Designing a minibinder against a Pseudomonas SRPBCC protein

The target is a ligand-binding SRPBCC domain-containing protein from Pseudomonas.

Target sequence: MTLHLSFTSTLPAEPECVWRWITDVRSLRAEMHPWLWMSLPKGIRNIEDLSFEPGKPLFTSWLWLFGILPIGTSHLTLQSLTPGTGFVEQSPMTGMRRWRHARRIEVVDGGTRVVDDLTIDPILPAVLVEPFLQLFFGSRHRTLRRRAARQAH

Starting binder sequence: EERTYTYEFDEDGNLTLLVIKIVYDDGEERTNIFEFFPLENGLSLKITDIEEGFGPMILIIIFEFDENGNLRIDVYVYDEDDNDKYTFSFDN

Predicted starting complex, target first:
């Protein structure tokens, strides 16, 4: 069964600032707190700095639930990266037959819209996967909104 | 980034507290505090996320089984601006 999920937030922040948040490794890890912690190779600070071939796995990351329980791996695989606009990853991941995540930003009146689109073919029961993804991406967007609010006075 | 884990247990050996302290390369800190509260038919987990420059975010997850063995999970999320609640039910 394929899951299609979409998450959208309008942030009172400039597009360049939002783009930095969603490509910077420290900021990406902060988005995943407290739900997941993701290991990364040393020296990677920004996904824009990655030299990648579309569809070719770059590296393997360990996934830790709440930062304490190892639940699997993700083999980061970028399909595209358009600076200032968005990226698409389709990464082999534990418990998933397919994991496709497209994230983009759009300039809107008064700020920046962030859109996350997921296309997921879970091996795990969909009744468990969908609630987790709602919580996880909901939390990621909550973090982005909190950051944007802090940037705005 | 550097991560430090601190655990506390009650007299029966049950985990009651886990503190994860994170120090980033620029010296900024983030702390996650996990508090475990046993219930008659389940568990309550409270997670406090303390990030420098923000008010704390509190996540409360309550796992309970009813008399038929059905699982209910309630998730409460609190921060400086918002309160959210999510409920999930799973039949046995």
């Amino acid at each position: 069964m394929t899951l299609h999920l979409s998450f959208t937030s309008t942030l009172p922040a400039e597009p360049e600032c939002v783009w930095r948040w969603i490509t910077d490794v420290r900021s990406l890890r902060a988005e995943m707190h407290p739900w997941l912690w993701m290991s990364l190779p040393k020296g990677i600070r920004n996904i824009e700095d990655l030299s990648f071939e579309p569809g070719k796995p770059l590296f393997t990351s360990w996934l830790w639930l709440f930062g304490i329980l190892p639940i699997g791996t993700s083999h980061l695989t970028l399909q595209s990266l358009t600076p200032g606009t968005g990226f698409v990853e389709q990464s082999p991941m534990t418990g998933m037959r397919r994991w496709r995540h497209a994230r983009r930003i759009e300039v809107v009146d008064g700020g920046t819209r962030v859109v996350d689109d997921l296309t997921i073919d879970p091996i795990l029961p969909a009744v468990l996967v969908e609630p987790f993804l709602q919580l996880f991406f909901g939390s990621r967007h909550r973090t982005l909104r909190r950051r944007a609010a802090r940037q705005a006075h | 980034e550097e991560r430090t884990y601190t655990y506390e247990f009650d007299e029966d050996g049950n985990l009651t507290l886990l503190v994860i302290k994170i120090v980033y390369d620029d010296g900024e800190e983030r702390t996650n505090i996990f508090e475990f509260f046993p219930l008659e038919n389940g568990l309550s987990l409270k997670i406090t996320d303390i990030e420098e420059g923000f008010g704390p975010m509190i996540l409360i997850i309550i796992f309970e089984f009813d008399e038929n063995g059905n699982l209910r999970i309630d998730v409460y999320v609190y921060d400086e601006d918002d309160n959210d609640k999510y409920t999930f039910s799973f039949d046995n």

Nothing here comes from a measurement: every structure and every effect on binding is predicted.

The first round changes the binder's tyrosine 86 to leucine. Our calculations indicate that this strongly disfavors complex formation compared with the template, the best design so far. Tyr86, on the binder's seventh strand, rests against Leu135 in a target helix. The leucine variant cannot be placed reliably on the target, so we can only suspect that the smaller side chain covers Leu135 less well. The starting design remains the template.

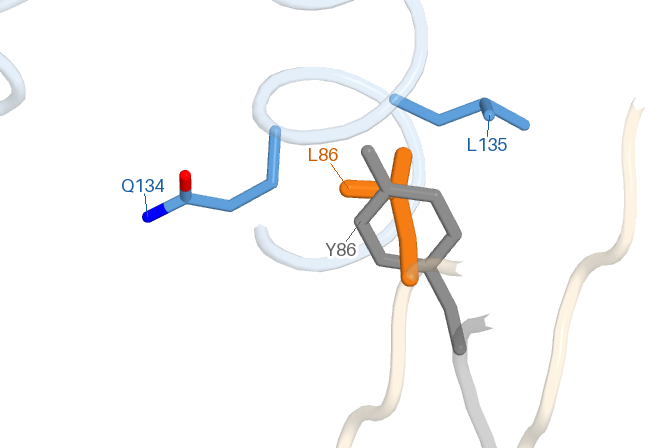
Tyrosine 86 to leucine, with the old side chain in gray, the new one in orange, and the target's Gln134 and Leu135 in blue. In every panel, a dashed line is a polar contact in that particular model; some don't hold up in repeat predictions, and the text doesn't count them.

Next comes glutamate 51 to glutamine, on the binder's fourth strand. With this replacement, predicted affinity falls steeply. Glu51 forms a salt bridge with the target's Arg147, and the variant yields no trustworthy complex. Glutamine is about the same size but neutral, which points to the charge as the important feature. Glu51 stays.

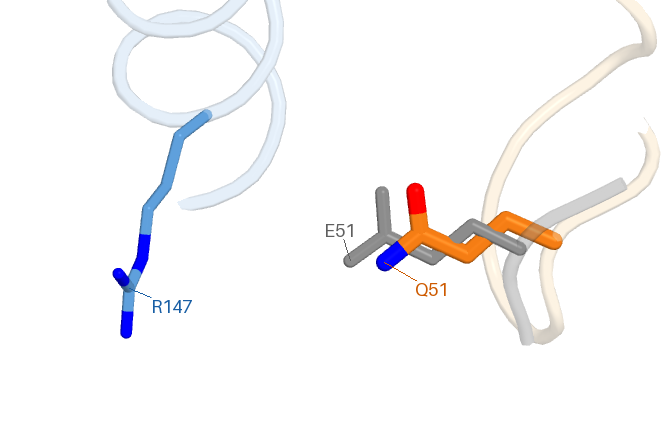
Glutamate 51 to glutamine, beside the target's Arg147.

Round three changes aspartate 79 to glycine, on the sixth strand. This variant's modelled interaction loses a great deal of strength against the template. Asp79 pairs with the target's Arg142 and Arg146, and without it no dependable binding arrangement emerges. Glycine removes the charge and tends to loosen strands, and either effect could contribute. The replacement is dropped.

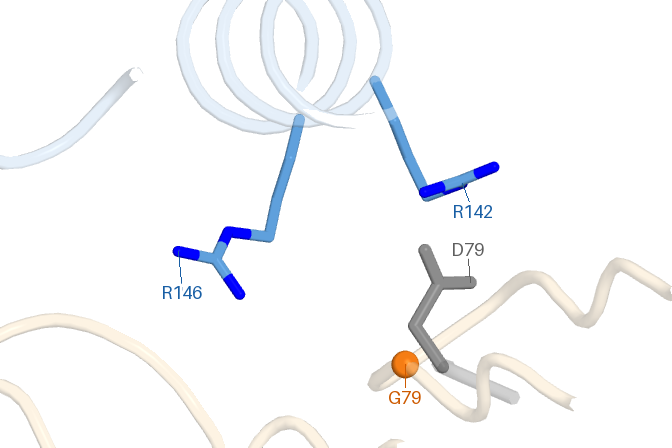
Aspartate 79 to glycine, with the target's Arg142 and Arg146.

In the adjoining loop, round four changes aspartate 81 to phenylalanine. With it, the design is predicted to rank above the template as a binder. Asp81 has no lasting contact with the target, whereas Phe81 lies against Arg146 and Ala149 in a target helix. Arginine has a hydrocarbon stem and a flat tip, both good partners for an aromatic ring, so the gain plausibly comes from covering this surface.

Elsewhere, the binder's Asp82 gains a salt bridge to the target's Arg142, its Met57 meets the target's Pro34, and its Phe90 meets the target's Pro131. The binder's Arg30 stops packing against the target's Ala30. The Phe81 design becomes the template.

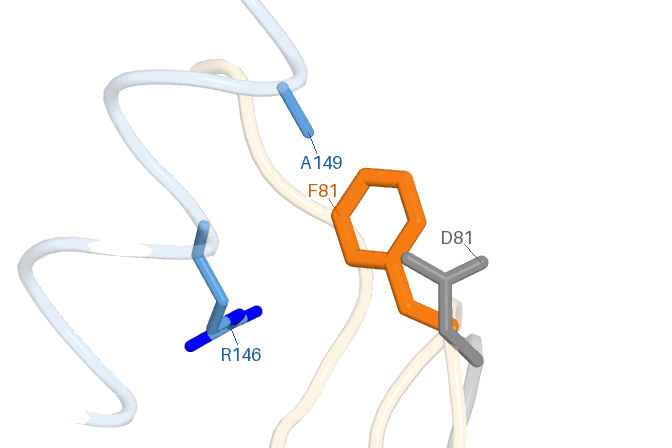
Aspartate 81 to phenylalanine, with the target's Arg146 and Ala149.

Round five changes methionine 57 to serine, on the fifth strand. Relative to the template, this makes the computed interaction weaker. Met57 reaches the target's Pro34, while the short, polar serine only grazes the target's Arg146. The binder's Leu45 and Ile61 pick up contacts with the target's Phe66, but these apparently do not make up for the lost nonpolar packing. Met57 is kept.

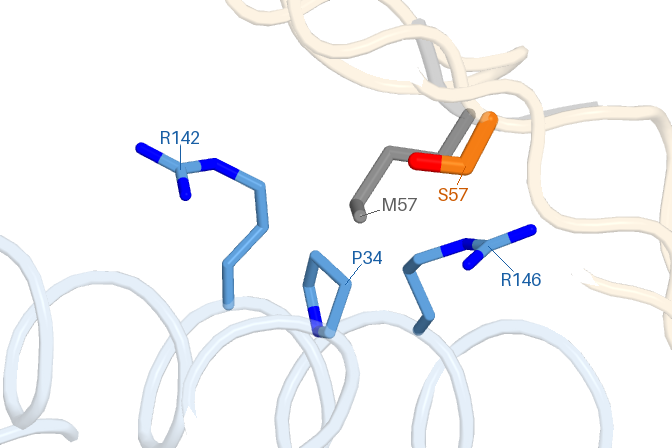
Methionine 57 to serine, with the target's Pro34, Arg142 and Arg146.

Round six changes phenylalanine 54 to leucine, in a binder loop. The predicted interaction is stronger than the template's. Phe54 lies against the target's Arg146, Arg147 and Arg150, and leucine keeps Arg146 and Arg150 but lets go of Arg147.

That local change does not explain the gain, but the smaller side chain may let the binder settle differently. Its Ile20 and Ile22 now meet the target's Trp37, and its Glu52 backbone hydrogen-bonds to the target's Arg150, although its Phe90 leaves the target's Pro131. Leu54 joins Phe81 in the template.

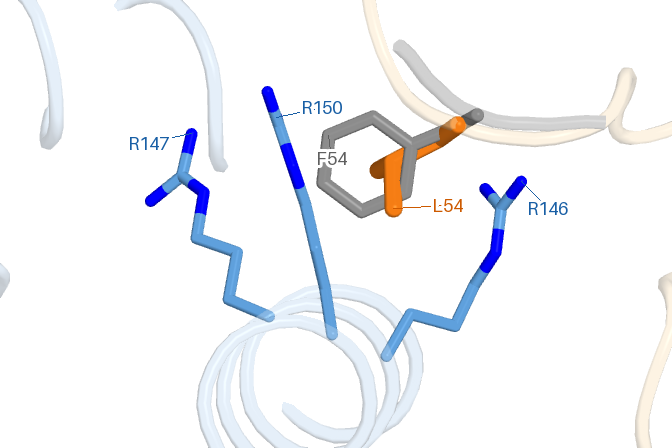
Phenylalanine 54 to leucine, with the target's Arg146, Arg147 and Arg150.

On the second strand, round seven changes tyrosine 24 to alanine. The calculations indicate that this is roughly neutral toward complex formation. Tyr24 leans on the target's Arg26, which alanine hardly reaches. A like-charge approach between the binder's Arg3 and the target's Arg29 also disappears. Either the ring contributes little or the two effects cancel. The template keeps Tyr24.

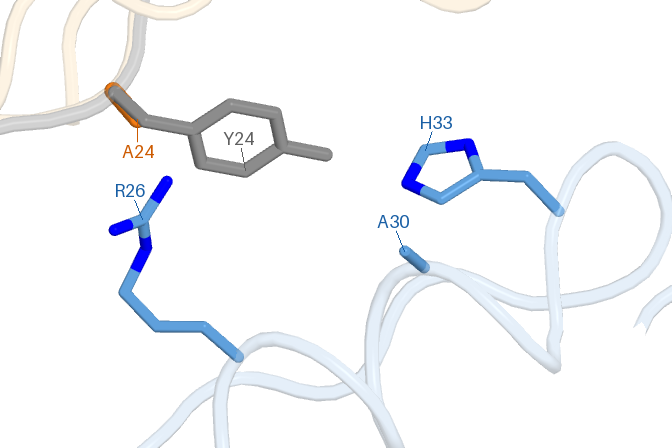
Tyrosine 24 to alanine, with the target's Arg26, Ala30 and His33.

Round eight reverses a charge in a binder loop, changing glutamate 52 to lysine. With this replacement, predicted affinity is essentially preserved. Glu52 hydrogen-bonds to the target's Arg150 through its backbone, and Lys52 makes no persistent contact. Neither side chain engages the target, which may be why the charge matters so little. Glu52 stays.

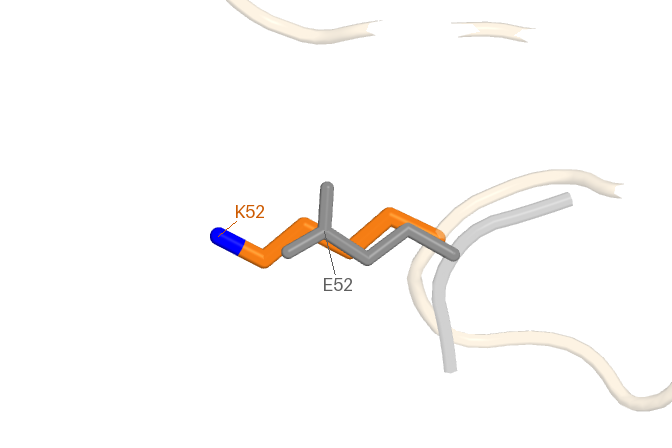
Glutamate 52 to lysine, with no target residue near enough to be drawn.

Round nine changes isoleucine 22 to lysine, on the second strand. The variant's modelled interaction loses strength against the template. Ile22 sits against the target's Trp37, while lysine only brushes that ring and nearby His33. The binder's Ile20 loses Trp37 too, and the backbone bond from its Glu52 disappears. A flexible, charged side chain is probably a poor cover for tryptophan, and a new backbone bond from the binder's Asp82 to the target's Arg142 does not rescue it. Ile22 is retained.

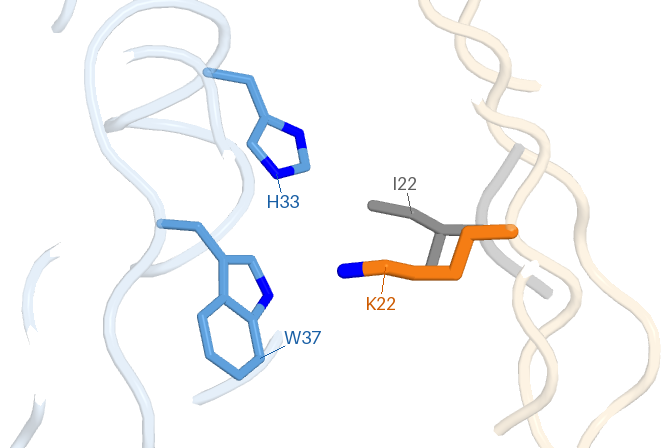
Isoleucine 22 to lysine, with the target's His33 and Trp37.

Round ten changes glutamate 80 to phenylalanine, in the loop beside the binder's Phe81. With it, the design is expected to rank far below the template as a binder. Glu80 forms a salt bridge with the target's Arg146, whereas Phe80 finds no stable partner. The binder's Ile20 and Ile22 also come away from the target's Trp37, while its Asn32 gains a hydrogen bond to the target's His33, suggesting that the wider fit shifts. The replacement is discarded.

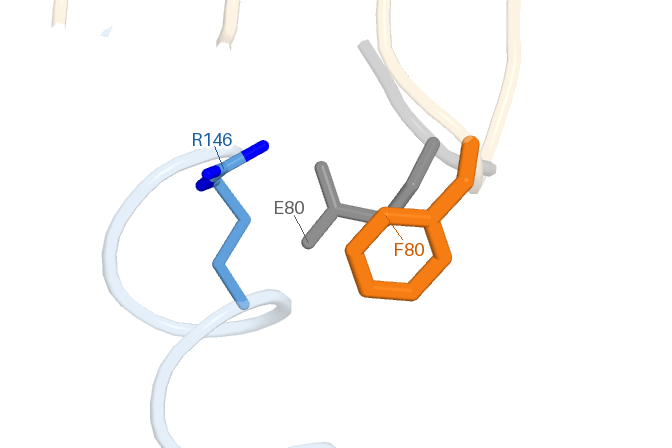
Glutamate 80 to phenylalanine, beside the target's Arg146.

Round eleven changes valine 75 to histidine, on the sixth strand. Introducing it sharply decreases predicted affinity. Val75 nestles against the target's Leu135, and the histidine variant has no reliably modelled complex. A larger, more polar side chain probably fits this hydrophobic spot badly. Val75 stays.

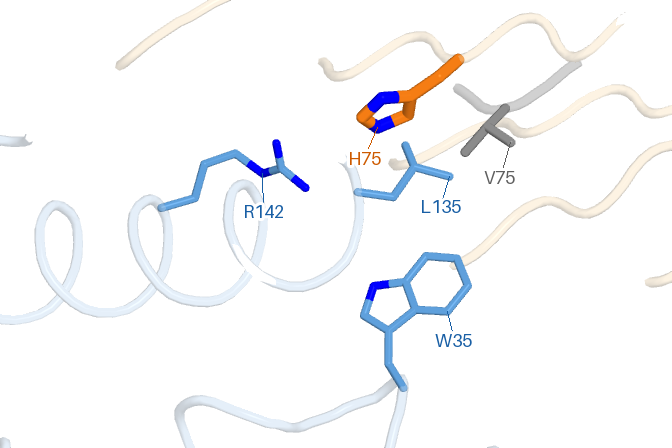
Valine 75 to histidine, with the target's Trp35, Leu135 and Arg142.

On the third strand, round twelve changes arginine 30 to tyrosine. Relative to the template, this makes the predicted interaction stronger. Arg30 hydrogen-bonds to the target's His33 and Ala30 backbone, but it also holds a positive charge near the target's Arg147. Tyr30 gives up those bonds and lies against the target's His33 and Trp37. Aromatic packing and relief from repulsion may both help.

The binder's Glu51 now touches the target's Ala30 and hydrogen-bonds to His33, and its Leu54 trades the target's Arg150 for Arg147. Its Glu52 loses the backbone bond to Arg150, and its Glu80 loses the bridge to Arg146, so that bridge alone is unlikely to explain round ten. Tyr30 enters the template.

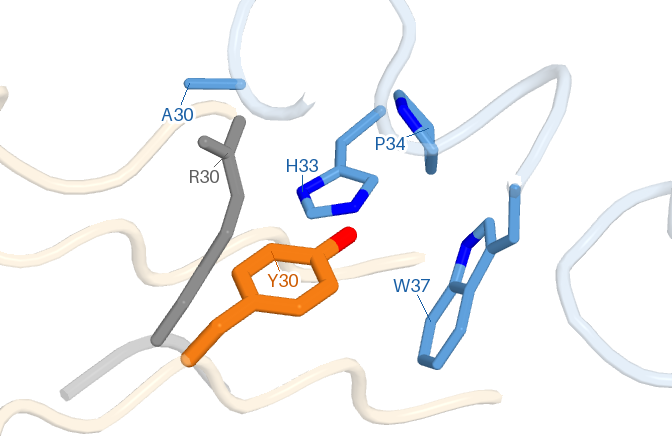
Arginine 30 to tyrosine, with the target's Ala30, His33, Pro34 and Trp37.

Round thirteen changes asparagine 83 to serine, on the seventh strand. Our calculations show little effect on complex formation. Both small polar residues merely skim the target's Arg142, so there seems little to gain or lose. The template keeps Asn83.

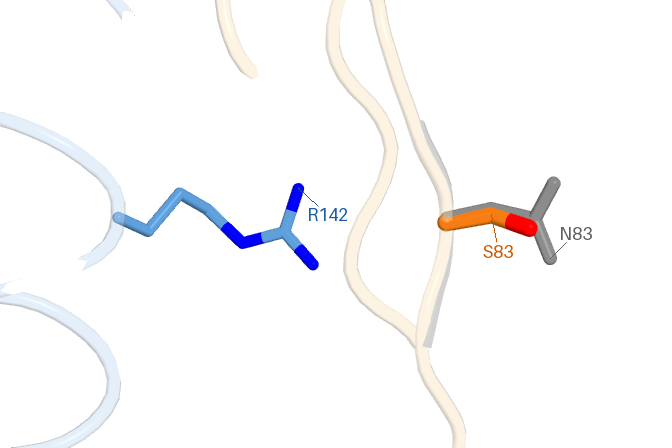
Asparagine 83 to serine, beside the target's Arg142.

Round fourteen changes isoleucine 20 to leucine, on the second strand. Here the binder's computed affinity holds about steady. Ile20 touches the target's Trp37, while Leu20 rests against Gly67 in a target loop. The binder's Arg3 gains a hydrogen bond to that glycine's backbone, and its Glu1 loses a salt bridge to the target's Arg29. It looks like an even exchange, and Ile20 stays.

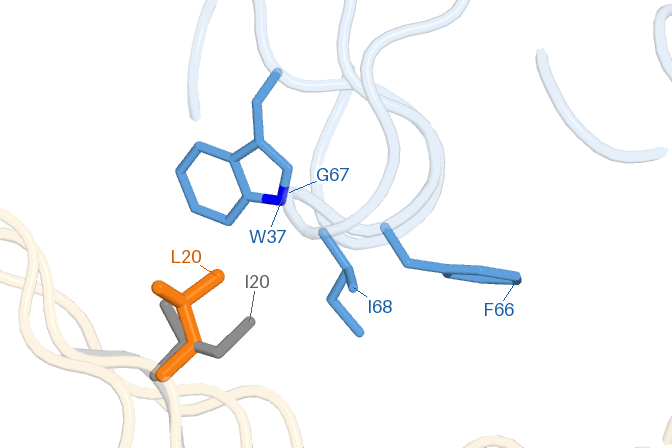
Isoleucine 20 to leucine, with the target's Trp37, Phe66, Gly67 and Ile68.

Round fifteen changes leucine 54 to glycine. This variant's predicted interaction keeps roughly the strength of the template. Leu54 lies against the target's Arg146 and Arg147 and makes a backbone hydrogen bond to Arg146, whereas glycine has only a glancing contact with the target's Arg150. Distant contacts shift too: the binder's Arg3 gains the target's Trp64 and Gly67, while its Glu1 and Glu28 lose their salt bridges. The contacts do not readily explain the tie, but with phenylalanine also trailing leucine, bulk seems unnecessary in this loop position. Leu54 is kept.

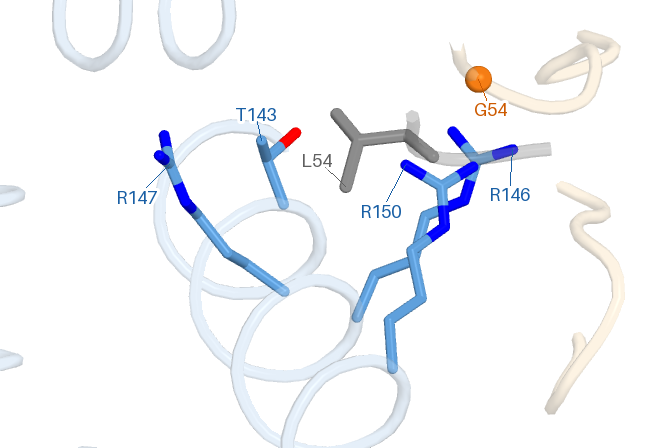
Leucine 54 to glycine, with the target's Thr143, Arg146, Arg147 and Arg150.

The best design overall carries arginine 30 to tyrosine, phenylalanine 54 to leucine and aspartate 81 to phenylalanine. It is predicted to be a far better binder than the starting design, and its interface is modelled with confidence.

Final binder sequence: EERTYTYEFDEDGNLTLLVIKIVYDDGEEYTNIFEFFPLENGLSLKITDIEEGLGPMILIIIFEFDENGNLRIDVYVYDEFDNDKYTFSFDN

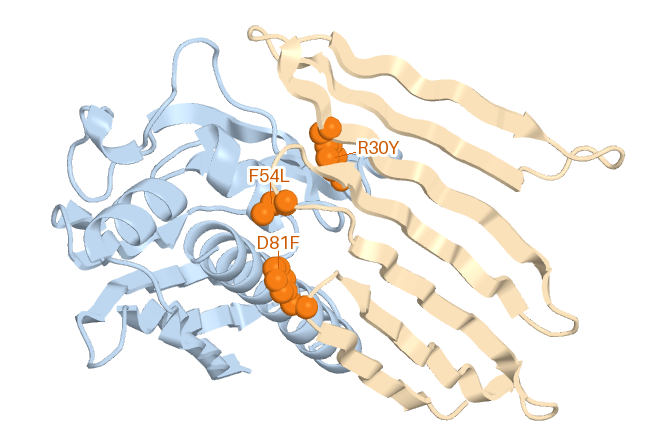
The whole final complex, with the target in pale blue, the binder in pale orange and the replaced side chains, Tyr30, Leu54 and Phe81, as orange spheres.

Along the target's arginine-rich stretch from Arg142 to Arg150, the predictions favor a mixture of negative charge and nonpolar cover. The binder's Asp79 pairs with Arg142 and Arg146, its Glu80 ends up paired with Arg150, and its aromatic Phe81 lies across the helix. They also favor glutamate at binder position 51, which finishes beside the target's Ala30 and His33.

Elsewhere, the predictions favor hydrophobic and aromatic side chains: the binder's Val75 and Tyr86 against the target's Leu135, its Met57 against Pro34, and its Ile22 and Tyr30 against Trp37. Binder positions 20, 24, 52 and 83 tolerate the replacements tried, and position 54 does better with less bulk than phenylalanine. The changes predicted to hurt are removing the acids at 51, 79 or 80, putting polar or charged side chains at 22, 57 or 75, shrinking Tyr86 to leucine, and keeping an arginine at 30 near the target's own positive charge.